Changes to an antibody Fv against the repressor NsrR

The target was the HTH-type transcriptional repressor NsrR from Mycobacteroides franklinii. Every structure and every shift in binding described here was computed, not measured.

Target sequence: MQLTRFTDLGLRIVMRLAVEGPNAQLHTGDLAAQLCVSYTHATKVVARLSEIGAIESARGRHGGVCITRDGLDRRVGSLARKLERGDEVIDCDGDPPCPLRQSCRLRDALHSAQEAFFTHLDQWTVAEIARPAMERK

Starting heavy and light variable domains: VH: QVQLKESGPGLVAPSQSLSITCTVSGFSLTDYEVHWVRQPPGKGLEWLGVIGRYGTIFYNSALMSRVSISKDNSKSQVFLKMKSLQTDDTAMYYCARLSSNTTNPEYRMGYWGQGTSVTVSS VL: QAVVTQESALTTSPGETVTLTCRSSTGAVTDREYANWVQEKPDHLFTGLIGGTSERTPGVPARFSGSLIGDKAALTITGAQTEDEAIYFCALASPYTSVFGGGTKLTVL

The predicted pose of the binder on its target:
């Protein structure tokens, strides 16, 4: 199982903001530089995280982005699911059709494995993974 | 209809522990955060902490060594525990649903319990 | 830690408009602080009035409105009534905490 680069970046942005502490806000350009991605890629991920409600703009347009309370409370698997766009590990409904489409058992097994991955990540909230930095006082 | 109701011990001896239960109805604890707040006699409101809909807890930093919040979603109950009580912990204790940082207008509405009186005295 | 400041007391008369304010020590109050206004009447009766800066809780009279004025959250009572004599608290939220102001005692003469 591989997360997309988009999802990986989204999780890293959220964790970075959570670890930075109570008043953390970071500009998208700084995030892009620190995570070694293009500014355009970072802005797309930031927009998606904002749409999800995990982050928001700090003090309107003059600030960077910061994590929300809902973002800190968010289950990691739930966040990862929303950042991943696909429903299945294999696209059996493509054109041309996947040759494994007639095998319901393989499709079901791979779907279940994908759900097990996200369900395992749902053991933690964002805040719980970031806890050592949040509890340093 | 949204309701919150606190149930606590009334009288507690100094140095002992406090347990208060907030029973909610008209909403699910999986959808809303619940706050704990207290008011000492003749004084203002002091925020104690919040438990999020997914279970993350944030405490008033001044009290976090003594305060513990938990919940049972299936029983619609939120719990406040507080240890090492002193006489200045005498207060009305409230659970409340305060506005959250979501965009849904329903999540912005505040609802308060009746409160439960806790007196710390020998 | 943020300190939330309110006027300690205000006096108004029936029919007048009065505005209570709520200021943060950490900077301007915006919609992101999700200002809550709550009314305390005798017998420790707390009624939520406004949440999320401006959203009136069902059943709260229309004379109560919430807004941002300058760098502060504001509660405006348009056409105050004698029954509005109470203590009014605001709360401001951040991702990690919520903080109550000291409360404003409103007297309606």
């Amino acid at each position: 199982m591989q997360l997309t680069r988009f999802t990986d970046l989204g999780l890293r942005i959220v964790m970075r903001l959570a670890v930075e502490g109570p008043n953390a806000q970071l500009h998208t350009g700084d995030l892009a530089a620190q995570l070694c991605v293009s500014y355009t890629h970072a802005t797309k991920v930031v927009a998606r995280l904002s749409e999800i409600g995990a982050i928001e703009s700090a003090r309107g347009r003059h600030g960077g982005v910061c994590i929300t309370r809902d973002g800190l409370d968010r289950r990691v698997g739930s966040l990862a699911r929303k950042l991943e766009r696909g429903d299945e590990v294999i696209d059996c409904d493509g054109d041309p059709p996947c040759p494994l489409r007639q095998s319901c058992r393989l499709r079901d097994a791979l779907h279940s494995a994908q759900e097990a991955f996200f369900t395992h990540l749902d053991q933690w909230t964002v805040a719980e993974i970031a806890r050592p930095a949040m509890e340093r006082k | 209809q949204v309701q919150l109701k606190e149930s606590g011990p009334g009288l507690v001896a100094p140095s002992q522990s406090l347990s208060i239960t907030c029973t909610v109805s008209g909403f699910s604890l999986t959808d809303y955060e619940v706050h704990w707040v207290r008011q000492p006699p003749g004084k203002g409101l002091e925020w104690l902490g919040v438990i999020g809909r997914y279970g993350t807890i944030f405490y008033n930093s001044a009290l976090m060594s003594r305060v513990s919040i938990s919940k049972d979603n299936s029983k619609s109950q939120v719990f406040l525990k507080m240890k090492s009580l002193q006489t200045d912990d005498t207060a009305m204790y409230y659970c409340a649903r305060l506005s959250s940082n979501t965009t849904n207008p329903e999540y912005r509405m505040g609802y308060w319990g009746q409160g439960t009186s806790v007196t710390v005295s020998s | 830690q943020a300190v939330v400041t309110q006027e300690s007391a205000l006096t108004t008369s029936p029919g007048e408009t009065v505005t209570l304010t709520c200021r943060s020590s950490t900077g301007a109050v915006t919609d992101r602080e999700y200002a809550n206004w709550v009314q305390e009447k005798p017998d420790h009766l707390f009624t939520g009035l406004i949440g999320g800066t401006s959203e009136r809780t069902p059943g709260v009279p229309a004379r109560f409105s919430g807004s941002l004025i300058g760098d502060k959250a504001a509660l405006t009572i348009t056409g105050a009534q004698t029954e509005d004599e109470a203590i009014y608290f605001c709360a401001l939220a951040s991702p990690y905490t919520s903080v109550f102001g000291g409360g404003t005692k409103l007297t309606v003469l």

Numbering runs sequentially along each chain. Binder residues are marked heavy or light, and all others belong to the target.

The starting design sat over the target helix bearing R69, D70, L72 and D73. Heavy E33 formed a salt bridge with R69, heavy V50 and F58 lay against it, and light S94, T97 and S98 hydrogen-bonded to it. In CDR-H2, heavy R53 paired with D70, and heavy residues 53 to 56 made backbone hydrogen bonds with D73. At the edges, light Y96 rested against G21, P22, L72 and M134, and light R32 against E56.

Round 1. For the variant with heavy Y54S, heavy N101D and light Y96D, the interface was predicted to bind better. Heavy S54 kept the backbone hydrogen bonds to D73 and R75, gave up the tyrosine's contact with R74, and bonded through its hydroxyl to the D73 backbone. Heavy D101 traded contact with T68 for a position near the like-charged D70. Light D96 retained only P22, which light P95 now also touched. No change could be credited alone, and all three were carried forward.

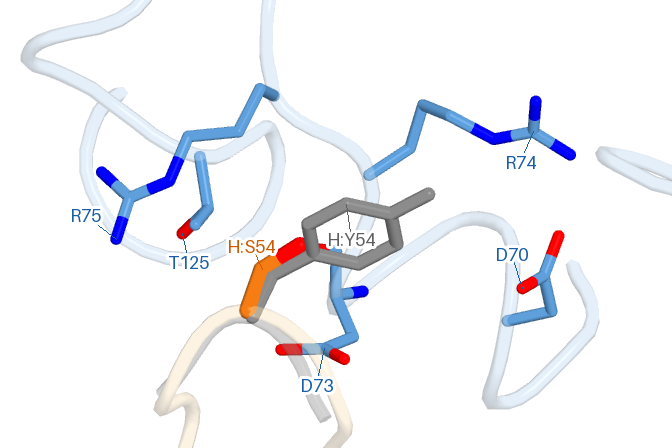
Heavy Y54S beside target D73, R74 and R75, with the old side chain gray, the new one orange and target residues blue. The close-ups each come from a single predicted structure, whose polar contacts are dashed; the text goes by what most predictions agree on, which may be fewer bonds.

Round 2. Heavy G55K with light T97W made predicted binding far weaker. Heavy G55 and light T97 had made backbone hydrogen bonds with D73 and R69, respectively. The variant could not be placed reliably, so crowding by the larger side chains was only a guess. Both were dropped.

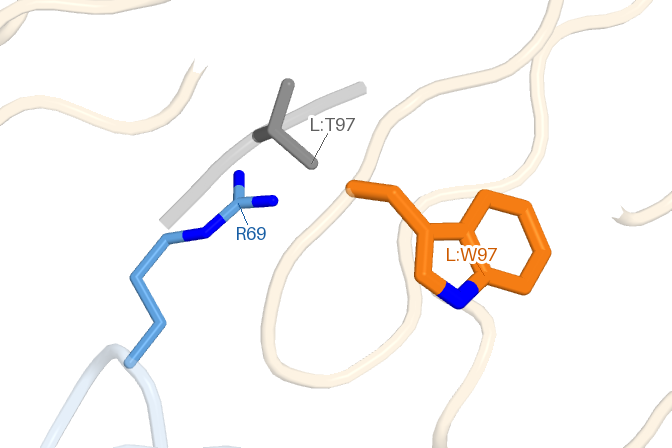
Light T97W beside target R69.

Round 3. Per the model, heavy S100E with light A93W probably impaired recognition of the target severely. Both original residues were small and only grazed R69. Glutamate might have complemented that arginine, but it came with a bulky tryptophan, and no dependable pose emerged to separate their effects. Neither was kept.

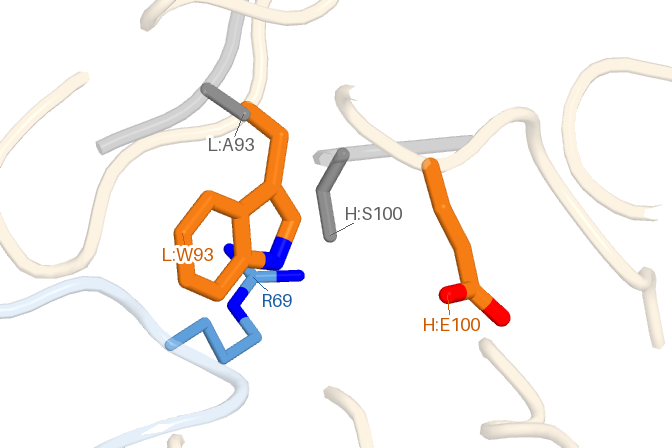
Light A93W and heavy S100E near target R69, with the variant laid onto the earlier pose.

Round 4. The complex with the heavy T102S variant was predicted to bind about as tightly as the running best. Neither threonine nor serine at this CDR-H3 position touched the target consistently, so the methyl group apparently mattered little. The threonine stayed.

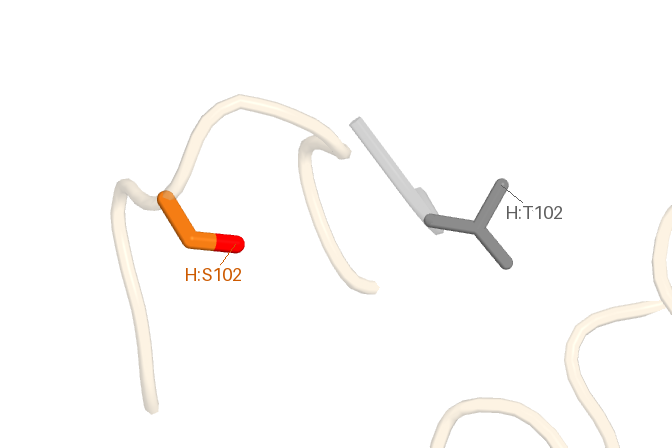
Heavy T102S, with the old binder laid onto the new pose and no target residue close enough to draw.

Round 5. Provided light E55T was present, the binder's hold was expected to tighten. Neither residue at this CDR-L2 position made lasting contact with the target. Elsewhere, heavy T56 lost its hydrogen bond to T125, and light R32 lost a salt bridge it had made with E56. The contacts did not explain the gain. Light T55 joined the running best.

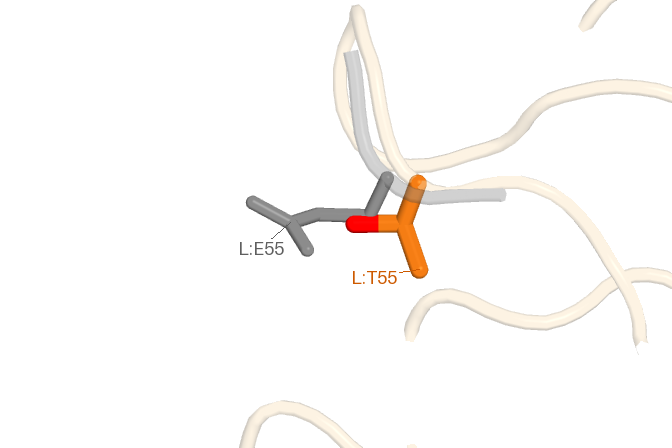
Light E55T, with no target residue close enough to draw.

Round 6. Under heavy T103G and light D96T, computed affinity went down sharply. Heavy T103 had brushed S50, E51 and G53, whereas glycine made no persistent contact. Light T96 still lay against P22, and heavy T56 regained its bond to T125. A floppier CDR-H3 or the lost charge could have been responsible, but the contacts settled little. The pair was discarded.

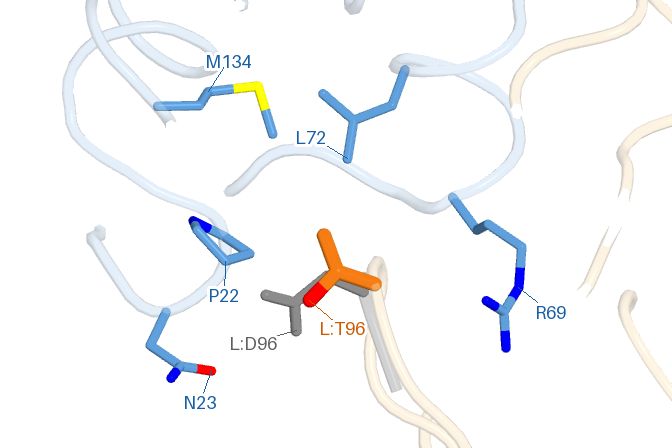
Light D96T near target P22, N23 and R69.

Round 7. For the variant with heavy G52E, S54A and T103V, the modelled interface bound worse. The binder took a different pose. Heavy G52 had skimmed D73, but the glutamate formed a salt bridge with R5, touched T4 and bonded to the backbone of R5 and F6. Heavy A54 lost the bonds to D73 and R75 and only grazed E84, while heavy V103 lost the threonine's faint contacts. A new carboxylate beside D73 may have disfavored the original pose. None was retained.

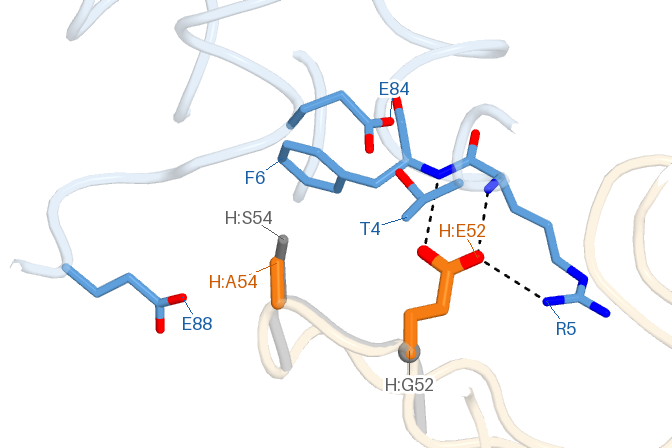
Heavy G52E and S54A near target T4, R5, F6 and E84, with the old binder laid onto the new pose.

Round 8. Heavy S54Y, heavy D101N and light S94T together made predicted binding weaker. The tyrosine recovered contact with R74 but lost serine's bond to the D73 backbone. Heavy D101 had by now settled against T68 and R69, bonding to the backbone of R69 and D70. Asparagine kept T68 but bonded to E56 instead. Light T94 preserved the backbone bond with R69. Aspartate may have suited the start of this helix, where backbone NH groups are typically free. The running best stood.

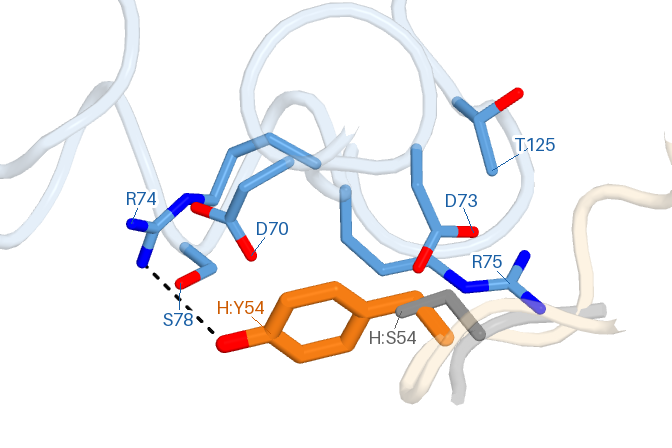
Heavy S54Y beside target D73, R74 and R75.

Round 9. Per the model, heavy S54Y alone probably impaired recognition greatly. The backbone bonds to D73 and R75 survived, the ring touched R74, and light P95 gained contact with T68. With the change isolated, the likely reading was that serine's small size and its bond to the D73 backbone outweighed the ring's extra surface. The contacts did not show why the loss exceeded that in round 8. Serine stayed.

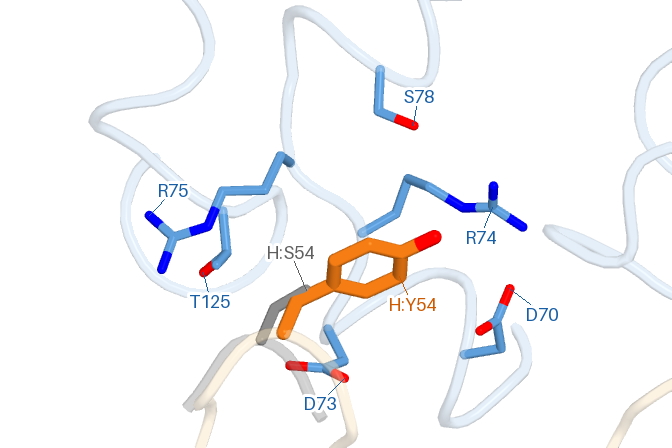
Heavy S54Y among target D73, R74, R75 and S78.

Round 10. The complex with the heavy R53E, heavy S54N and light S98K variant was predicted to bind far less tightly than the running best. The original residues had supplied the salt bridge to D70, bonds to D73 and R75, and a hydrogen bond to R69. No trustworthy pose was found. Glutamate facing D70 and lysine facing R69 could both have caused repulsion. All three were rejected.

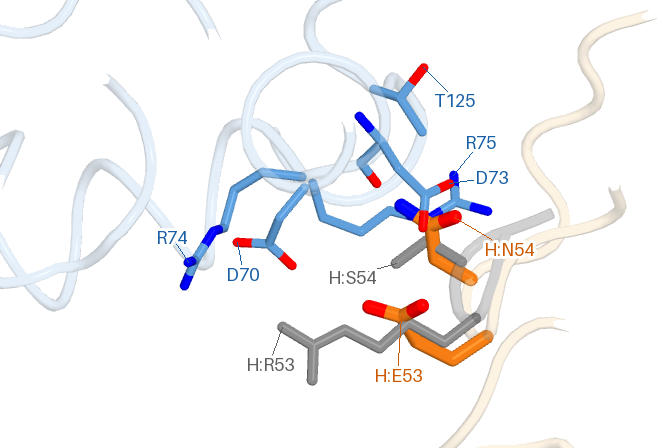
Heavy S54N and R53E near target D70, D73 and R75, with the variant laid onto the earlier pose.

Round 11. With heavy E33W and G55H present, the binder's hold was expected to loosen greatly. Tryptophan lay against R69, D70 and D73 but forfeited the salt bridge to R69. Histidine kept glycine's backbone bond with D73 and added a hydrogen bond to E128. Light D96 gained a bond to N23, while heavy S54 lost its bond to R75. The new contacts apparently could not offset the lost charge pair or a disturbed CDR-H2. Neither change was kept.

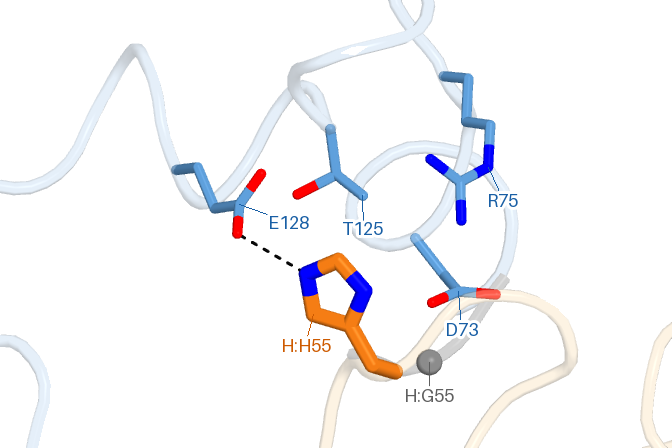
Heavy G55H near target D73, R75 and E128.

Round 12. Under heavy Y107S and light S94R, computed affinity went up. Heavy position 107 had no regular target contact before or after. Light R94 kept the backbone bond with R69 and added a hydrogen bond to N23, plausibly through its longer reach. The heavy T56 bond to T125 and the light R32 salt bridge with E56 both returned. The changes were not tested separately, and both were carried forward.

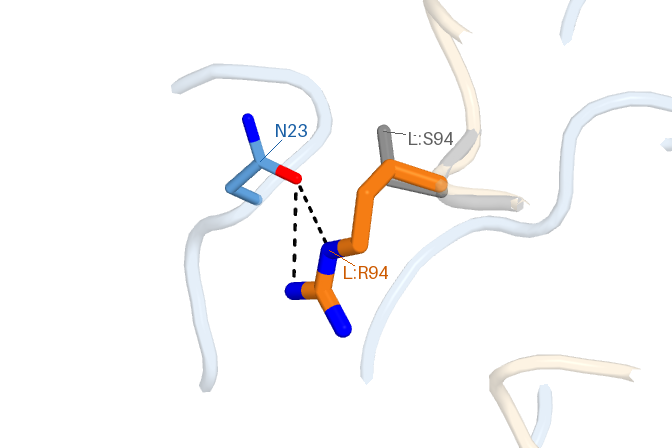
Light S94R beside target N23.

Round 13. For the variant with light R94T and D96Y, the interface was predicted to bind far worse. Threonine kept the backbone bond with R69 but lost N23. Tyrosine spread from P22 onto G21, L72 and M134 and bonded to the A18 backbone, while light P95 lost P22. The broader aromatic contact seemingly did not make up for what was lost. Both were dropped.

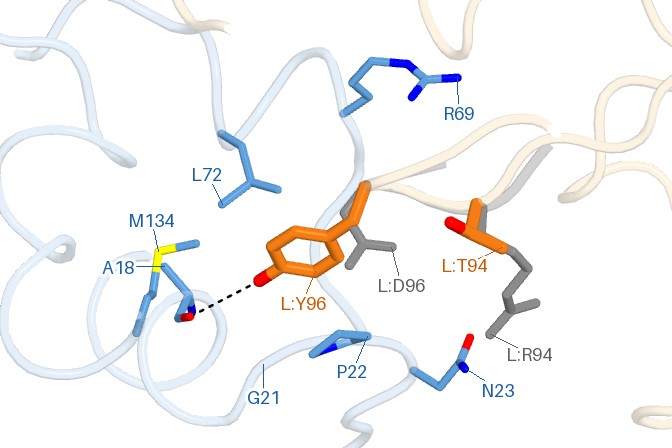
Light D96Y and R94T near target A18, P22, N23 and R69.

Round 14. Heavy S54Y with light D96V made modelled binding far weaker. Tyrosine again exchanged serine's bond to the D73 backbone for contact with R74. Valine kept P22 and gained contact and a backbone bond with R69, but light R94 and T97 lost their backbone bonds to that arginine. Since heavy S54Y had been costly alone, valine's share was uncertain. Neither was adopted.

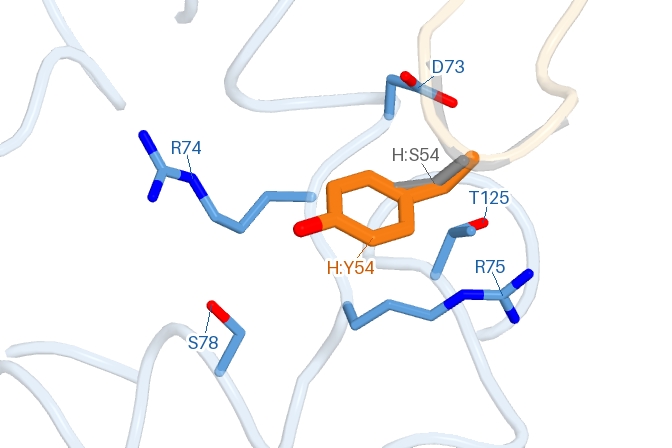
Heavy S54Y near target D73, R74, R75 and T125.

Round 15. Per the model, light R94H with D96G probably impaired recognition severely. Histidine kept the backbone bond with R69 but not the bond to N23. Glycine only skimmed P22 and R69, light T97 lost its bond with R69, and heavy T56 lost T125. Glycine may have slackened CDR-L3, though the changes were not separated. The running best stood.

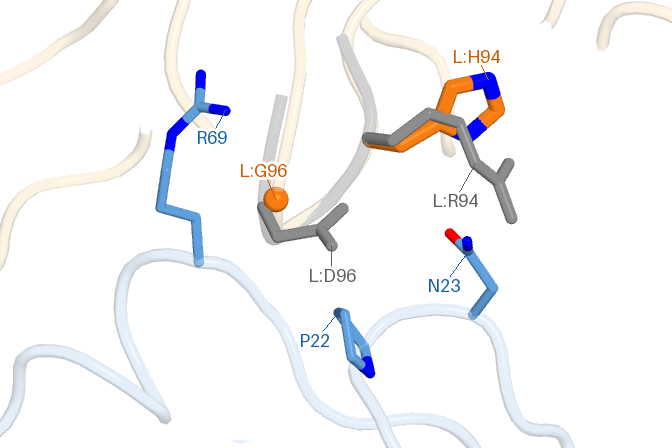
Light R94H and D96G near target P22, N23 and R69.

The best design overall came from round 12 and carried heavy Y54S, N101D and Y107S with light E55T, S94R and Y96D. It was predicted to bind far better than the start, with a confidently modelled interface.

Final sequences: VH: QVQLKESGPGLVAPSQSLSITCTVSGFSLTDYEVHWVRQPPGKGLEWLGVIGRSGTIFYNSALMSRVSISKDNSKSQVFLKMKSLQTDDTAMYYCARLSSDTTNPESRMGYWGQGTSVTVSS VL: QAVVTQESALTTSPGETVTLTCRSSTGAVTDREYANWVQEKPDHLFTGLIGGTSTRTPGVPARFSGSLIGDKAALTITGAQTEDEAIYFCALARPDTSVFGGGTKLTVL

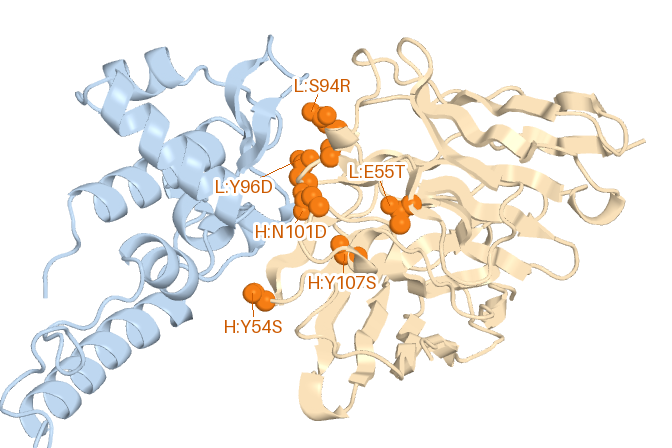
The whole final complex, with the target pale blue, the binder pale orange and side chains that differ from the start as orange spheres.

The predictions favored a binder that surrounded target R69 and met the neighboring acidic residues with complementary groups. Around R69, that meant an acid at heavy 33, nonpolar side chains at heavy 50 and 58, and hydrogen bonds from light R94, T97 and S98. D70 was served by a positive charge at heavy 53 and a backbone-binding aspartate at heavy 101. D73 suited a compact CDR-H2 with heavy S54, G55 and T56, the serine being the best-supported choice. At the edges, light R94 reached N23, light D96 met P22, and light R32 and Y34 engaged E56. Threonine was favored over glutamate at light 55, for no visible reason.

The predictions argued against tyrosine at heavy 54 and, less directly, against added bulk around R69 and D73, like charges facing R69 or D70, and replacing light R94 or D96. Those latter warnings rested on combined changes. Extra contact surface did not by itself improve predicted binding.